# Side chains at the interface of a minibinder and ribonuclease P protein

The target is the ribonuclease P protein component from Betaproteobacteria.

Target sequence: MNFKFPSELRLLKTDDFSSVFNFRKRISGATLVINYRNNPLQYARLGLVVSKKVAKLSVDRNYMRRVLKELFRRNKANFSHLDLVIRPQKPFSHKNFNEIVQEFDMLIGKLKNK

Starting binder sequence: MDLSKLTEEQREVFELFLAYAKTGNPKYLERARELVRKYGLEPIDALYDYVAEKYGEELAAIVAEIYDDVYDEVMQ

Predicted starting complex, target first:
Amino acid sequence: MNFKFPSELRLLKTDDFSSVFNFRKRISGATLVINYRNNPLQYARLGLVVSKKVAKLSVDRNYMRRVLKELFRRNKANFSHLDLVIRPQKPFSHKNFNEIVQEFDMLIGKLKNK
Amino acid sequence: MDLSKLTEEQREVFELFLAYAKTGNPKYLERARELVRKYGLEPIDALYDYVAEKYGEELAAIVAEIYDDVYDEVMQ
């Protein structure tokens, strides 16, 4: 049973995505790219872009989205002043889940000081 | 796949997701929840592909996230 993810914590509007991308702040690791922007809220918001160019099959894209949502949910207190757009630049699966968790933790550590 | 392969209900939900993405008005999301619950609508890849081709990957990603969220909410 997946924990529900309130829509207030999601970037679900075109203007919000554009705002993050136009701010031109980003960090990346081997797999993940995070664009980010300060927000005036007291909570973090998440947008995801999982491109068909990264994974052709819907089931593979859905897996990646669910993992990234869960990792964000676990860590949202660490960046409550930020809007984040997270994009995998190459596919990942359950076979490299631990590597993705380690990469996410490293990137989040860098974001804490922003 | 184009919109002609969607059921009438899937097409209505797509339009509601677009309206929500453009306006942020929760009434569109509430209506979409009602339709997904009533008809058991599952997210479809063909919609992502169509939106990405016509409107770009950012809007496709937004619509896909809205659809996934609504489906998960309704089916849990």
């Amino acid at each position: 049973m997946n924990f529900k993810f309130p829509s207030e914590l999601r970037l679900l509007k075109t203007d919000d995505f554009s705002s993050v991308f136009n701010f031109r702040k980003r960090i990346s690791g081997a797999t993940l790219v995070i664009n980010y922007r300060n927000n005036p809220l007291q909570y973090a918001r998440l947008g995801l872009v999982v491109s068909k160019k990264v994974a052709k099959l819907s089931v593979d894209r859905n897996y990646m989205r669910r993992v990234l949502k869960e990792l964000f949910r676990r860590n949202k207190a660490n960046f409550s002043h930020l809007d984040l757009v997270i994009r995998p630049q190459k596919p990942f699966s359950h076979k490299n889940f631990n590597e993705i968790v380690q990469e996410f933790d490293m990137l989040i550590g860098k974001l804490k000081n922003k | 796949m184009d919109l002609s392969k969607l059921t009438e209900e899937q097409r209505e939900v797509f339009e509601l997701f677009l309206a929500y993405a453009k306006t942020g008005n929760p009434k569109y999301l509430e209506r979409a929840r009602e339709l997904v619950r009533k008809y058991g609508l599952e997210p479809i890849d063909a919609l992502y592909d169509y939106v990405a081709e016509k409107y770009g990957e950012e809007l496709a990603a937004i619509v896909a996230e809205i659809y996934d969220d609504v489906y998960d909410e309704v089916m849990q």

All structures and effects on binding below are computed predictions, so treat them as informed guesses rather than measurements.

## Binder helices 3 and 4

The first variant carries E57G, in binder helix 4, and its engagement with the target likely remains steady. Glycine removes an acidic side chain and makes the backbone more flexible. Neither version can be placed reliably on the target, so there are no contacts to compare, and the starting design stays.

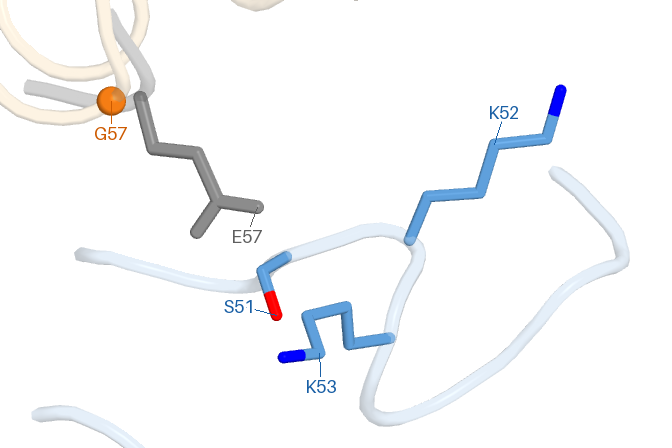
E57G near target S51, K52 and K53, with the old side chain in gray, the new one in orange and target residues in blue. Only one of the repeated predictions is pictured each time, with dashes for its possible hydrogen bonds; the text follows the consensus of the predictions, so the two can differ.

For the I62K variant, also in helix 4, predicted affinity falls relative to the start. The binding geometry is uncertain with either residue. One possibility is that this position needs a nonpolar side chain and a charged lysine is costly to bury. The binder keeps I62.

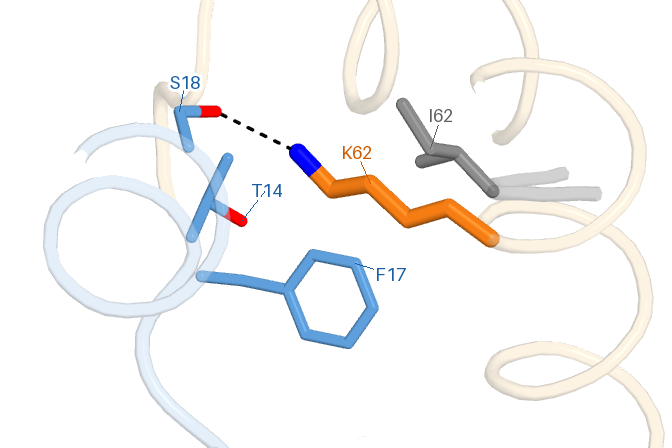
I62K with target T14, F17 and S18, the old binder laid onto the new pose.

The expected effect of E58Y on affinity is essentially none. Trading an acid for a large aromatic ring in helix 4 still leaves the binder without a well-defined position on the target, and the replacement is dropped.

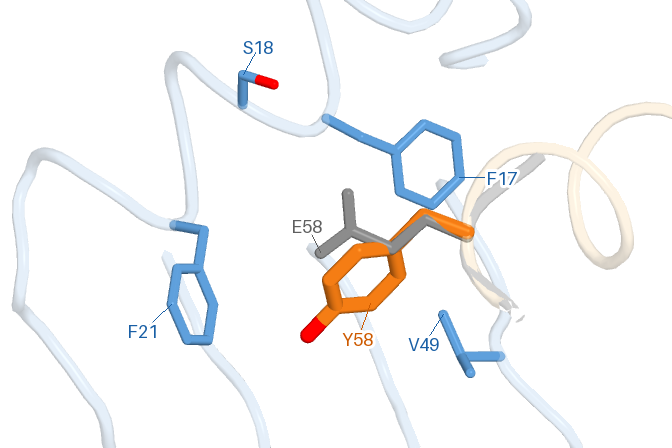
E58Y with target F17, S18, F21 and V49.

With Y55H in helix 3, the binder is predicted to bind about as before. Histidine offers a smaller, more polar ring, but both complexes are too uncertain to say what either ring touches. The start remains the best design so far.

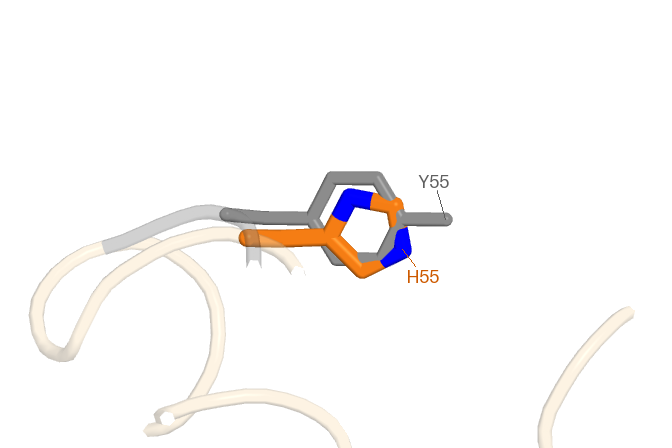
Y55H, with no target residue close enough to be drawn.

Against the starting design, the D68Y variant wins on predicted affinity. The binder now settles into a defined position, with its new tyrosine in helix 4 resting against target N62 and R65. An aspartate might seem the natural partner for an arginine, but a broad ring can cover both the flat charged group and the hydrocarbon stem. That extra surface plausibly helps seat the helix. D68Y is carried forward.

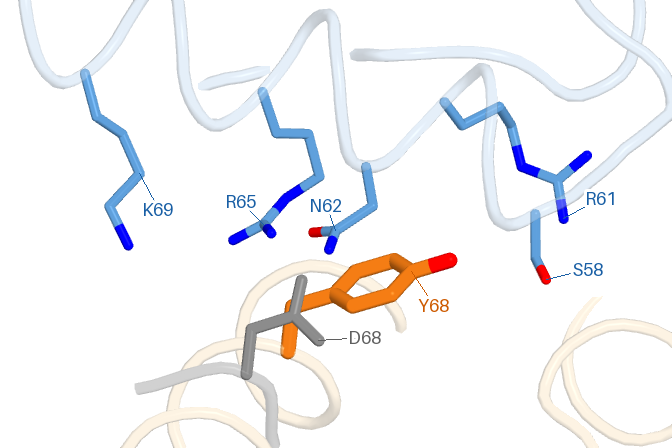
D68Y with target S58, R61, N62, R65 and K69.

## The binder's tail and the faces of its helices

In this binder, Q76E is not expected to alter binding. Glutamine at the end of the binder's C-terminal loop only grazes target K4, and glutamate only grazes target N2. The added charge finds no salt bridge, which may be why it makes so little difference. Glutamine stays.

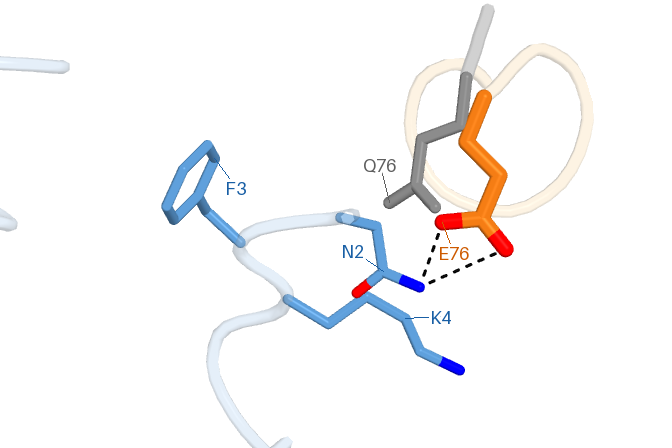
Q76E with target N2, F3 and K4.

The A61W/E65M variant's engagement with the target likely fades. Both positions are in helix 4, where binder A61 sits against target V49, while binder E65 forms salt bridges with target R10 and R65 and lies against L48. With both replaced, the binder has no reliable placement. Tryptophan may be too big for the space alanine occupies, and methionine cannot pair with arginine's charge, but the two effects cannot be separated here. Neither replacement is kept.

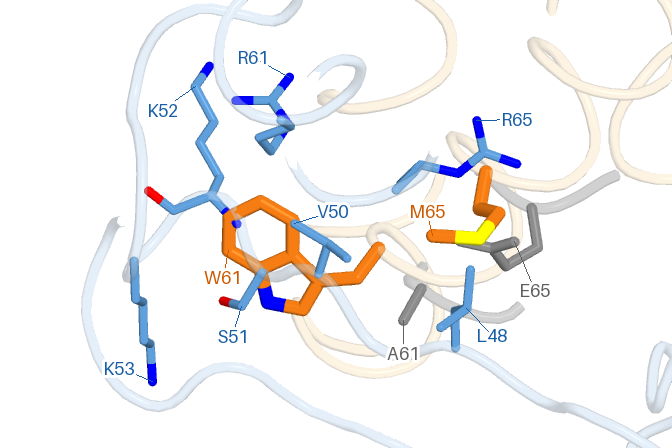
A61W/E65M laid onto the earlier design's pose, with target residues including L48, V50, S51 and R65.

For the D49N variant, modelled affinity stays level with the best design so far. Binder D49, in helix 3, makes a salt bridge with target K52, and asparagine instead hydrogen-bonds to that lysine and rests against it. A neutral polar partner seems sufficient here, but it brings no gain, so D49 stays.

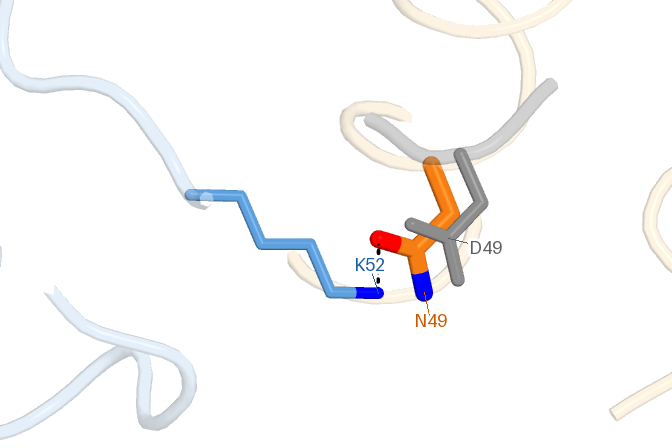
D49N with target K52.

Y55H comes up again, now alongside binder Y68, and its predicted effect on affinity is beneficial. Neither tyrosine nor histidine holds a consistent contact with the target from this helix 3 position, so the contacts do not explain the gain. The same replacement is neutral in the starting design, a reminder that an outcome can depend on the rest of the sequence. Y55H joins D68Y in the best design so far.

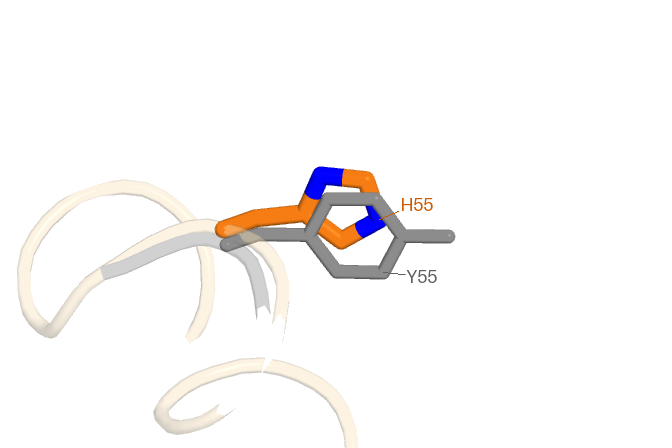
Y55H in close-up, with no target residue near enough to show.

With Y68L, the binder is expected to bind the target less readily. Leucine still lies against target N62 and R65, and also reaches R66. Elsewhere, binder D45 trades its salt bridge with target K52 for hydrogen bonding and packing with target S58, and binder E57 comes away from target K53. Leucine thus finds neighbors but may seat the binder less favorably than the flat ring does. Y68 is retained.

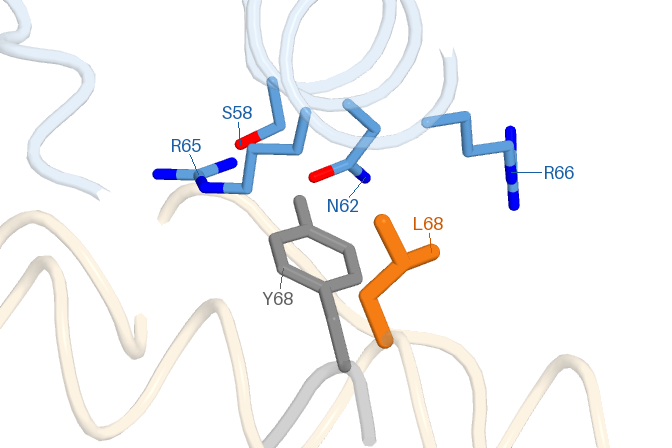
Y68L with target S58, N62, R65 and R66.

## The target's lysine loop and arginines

Against the best design so far, the Y48W variant loses heavily on predicted affinity. Binder Y48, in helix 3, lies along target K52 and hydrogen-bonds to its backbone. With tryptophan, the complex no longer takes a dependable shape. The bulkier ring has no hydroxyl and carries its hydrogen bond donor in a different place, so it probably cannot reproduce tyrosine's fit against this loop. The replacement is discarded.

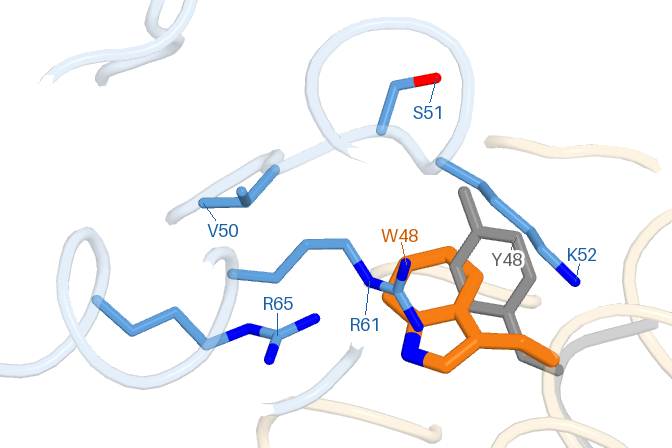
Y48W with target V50, S51, K52, R61 and R65.

In this binder, Y48F/E58D sharply reduces predicted binding, and the placement on the target becomes uncertain. Phenylalanine keeps the ring of binder Y48 but lacks the hydroxyl that bonds to the backbone of target K52. Aspartate shortens binder E58, which rests against target F21, leaving less hydrocarbon to offer that ring. It is tempting to blame the hydroxyl alone, but either replacement could contribute. Both are dropped.

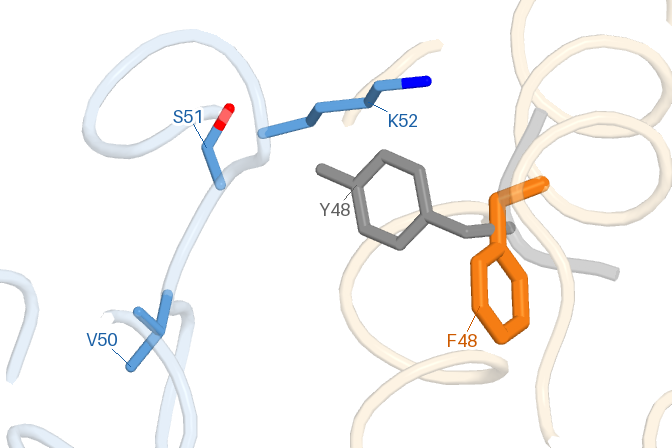
Y48F with target V50, S51 and K52.

The E65Q/D69E variant's engagement with the target likely fades by a large margin. In the best design so far, binder E65 touches target L48 and pairs with target R65, while binder D69 pairs with target R10. The variant has no trustworthy binding geometry. Both replacements look conservative, yet one removes a charge and the other moves a charge farther from helix 4. These arginines may need accurately placed acids, though the paired change cannot show which matters more. The original acids stay.

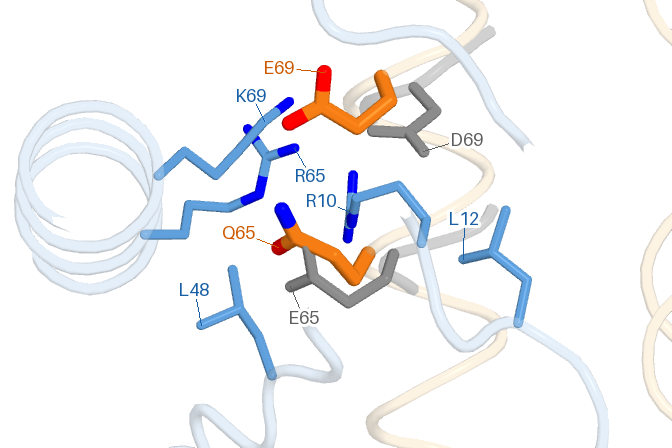
E65Q/D69E laid onto the earlier design's pose, with target R10, L12, L48, R65 and K69.

For the Y68V variant, computed affinity falls relative to the best design so far. Valine contacts target R65 but no longer N62. Binder Y48 loses its hydrogen bond to the target K52 backbone, and binder E57 stops resting on target K53. New packing of binder D45 against target K52 and binder L59 against target T14 apparently does not compensate. As with leucine, a smaller aliphatic side chain seems to disturb contacts well beyond its own site, so Y68 stays.

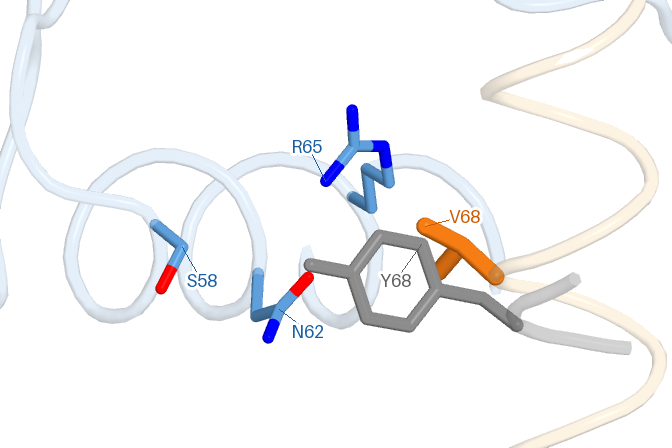
Y68V with target S58, N62 and R65.

The predicted effect of E57Q on affinity is detrimental. Binder E57 hydrogen-bonds to target S51 and leans on K53, whereas glutamine only brushes them. Binder I66 also loses contact with target L12. Since the two side chains are nearly the same size, charge is the likely difference: a carboxylate is a strong acceptor for serine's hydroxyl and suits a loop bearing lysines. The earlier neutral result for glycine comes from a binder with no settled placement, which may have had no such contact to lose. E57Q is not kept.

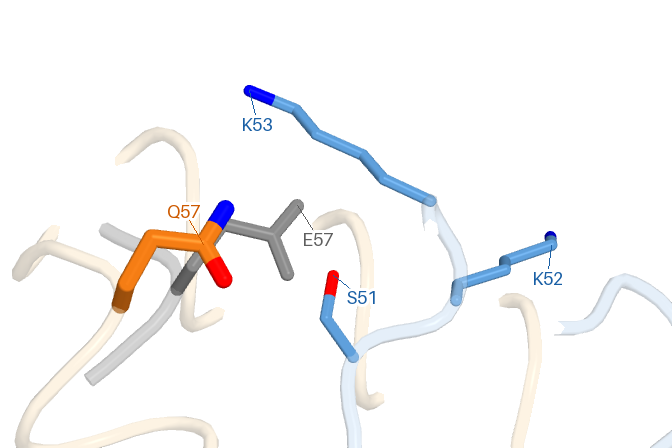
E57Q with target S51, K52 and K53.

## The interface rim, the nonpolar patch and the adjoining loop

With Q76R, the binder is modelled as binding the target less readily. In the best design so far, the terminal glutamine has no lasting target contact. Arginine comes up against target K4, putting positive charges close together, and binder D45 loses its salt bridge with target K52. Repulsion is a reasonable explanation, and it fits glutamate being tolerated at the same position. The binder keeps Q76.

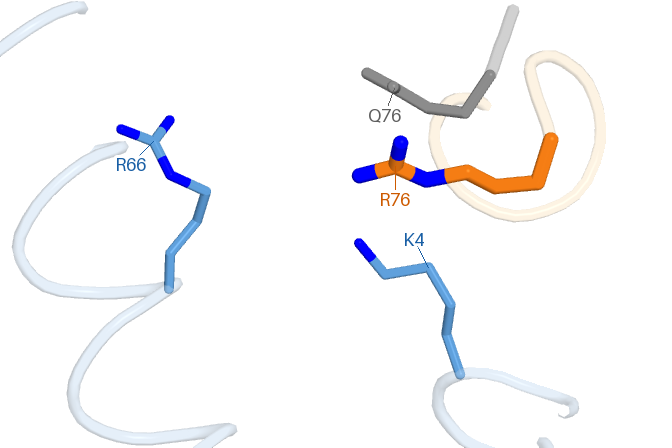
Q76R with target K4 and R66.

Against the best design so far, the E58L variant wins on expected affinity. Glutamate lies against target F21, while leucine contacts both F21 and V49, spanning a target helix and strand. It probably covers this nonpolar patch without the cost of pulling a charge out of water. Tyrosine's earlier lack of effect could reflect either its shape or the unsettled starting complex. E58L is carried forward.

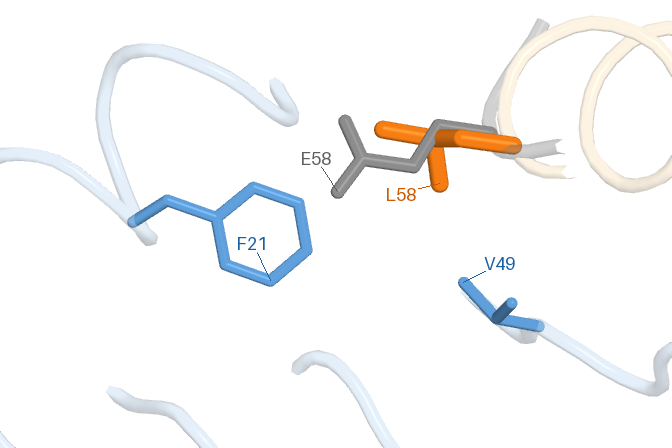
E58L with target F21 and V49.

In this binder, Y48S reduces predicted binding. Tyrosine rests against target S51 and K52 and bonds to the K52 backbone, but serine makes no consistent contact. Binder E57 also loses its hydrogen bond to target S51. Serine has a hydroxyl too, so the likely lesson is about reach: tyrosine's ring both packs against the loop and delivers the hydroxyl to it. Y48 remains.

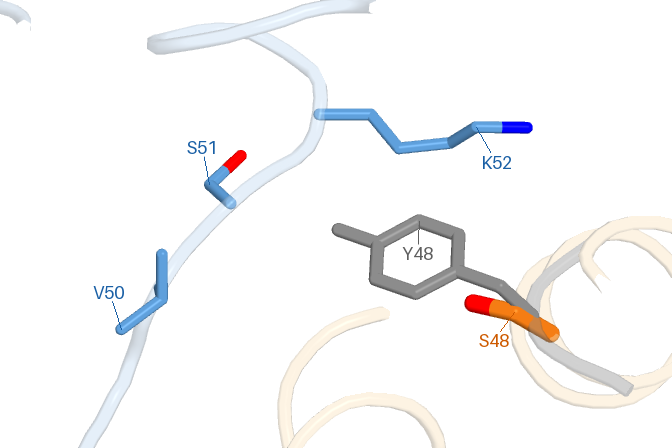
Y48S with target V50, S51 and K52.

The E57D/L59V variant's engagement with the target likely intensifies. In helix 4, aspartate preserves glutamate's charge, its hydrogen bond to target S51 and its contact with K53. Valine, like leucine, only skims target T14. Farther along, binder E65 gains packing against target R65, while binder Y68 loses contact with target N62. A shorter acid might give up less freedom on binding, but the local contacts do not explain the gain, and neither replacement can be credited alone. Both are kept.

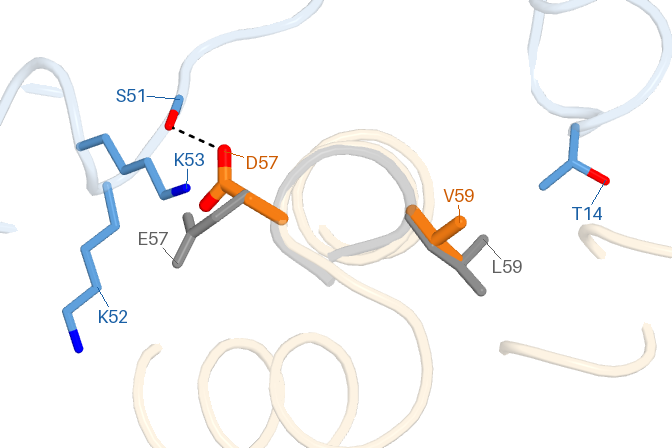
E57D/L59V with target T14, S51, K52 and K53.

## The whole interface

The best design overall carries Y55H/E57D/E58L/L59V/D68Y. It is predicted to bind far better than the start, with a confidently modelled interface.

Final binder sequence: MDLSKLTEEQREVFELFLAYAKTGNPKYLERARELVRKYGLEPIDALYDYVAEKHGDLVAAIVAEIYYDVYDEVMQ

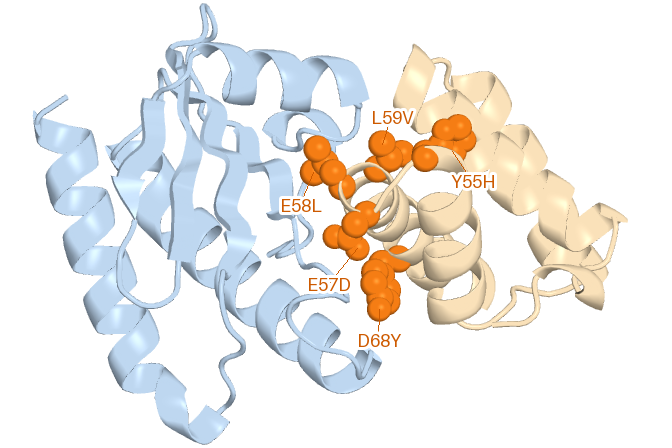
The final complex, with the target in pale blue, the binder in pale orange and side chains that differ from the start as orange spheres.

The predictions favor a binder whose helix 4 presents a nonpolar face. Binder L58 covers target F21 and V49, the small A61 meets target V49, binder I62 lies against target T14 and F17, and binder I66 meets target L12. At binder position 68, tyrosine against target R65 is preferred to aspartate, leucine or valine. Helix 1 adds a backbone hydrogen bond between binder A21 and target T14.

Around that face, they favor acids opposite the target's basic residues. Binder E65 pairs with target R10 and R65, binder D69 with target R10, and binder D45 with target K52 and R61. Binder D49 also pairs with target K52, although asparagine serves about as well. The target loop from S51 to K53 is best met by a tyrosine at binder position 48 and an acid at 57. Binder H55 is favored without any clear contact.

The things to avoid, on these predictions, are tryptophan or serine at binder position 48, a neutral amide at 57, and positive charge at 62 or 76. Removing the hydroxyl at 48, shortening the acid at 58, adding bulk at 61 and altering the acids at 65 and 69 also look risky, though that evidence comes only from paired replacements.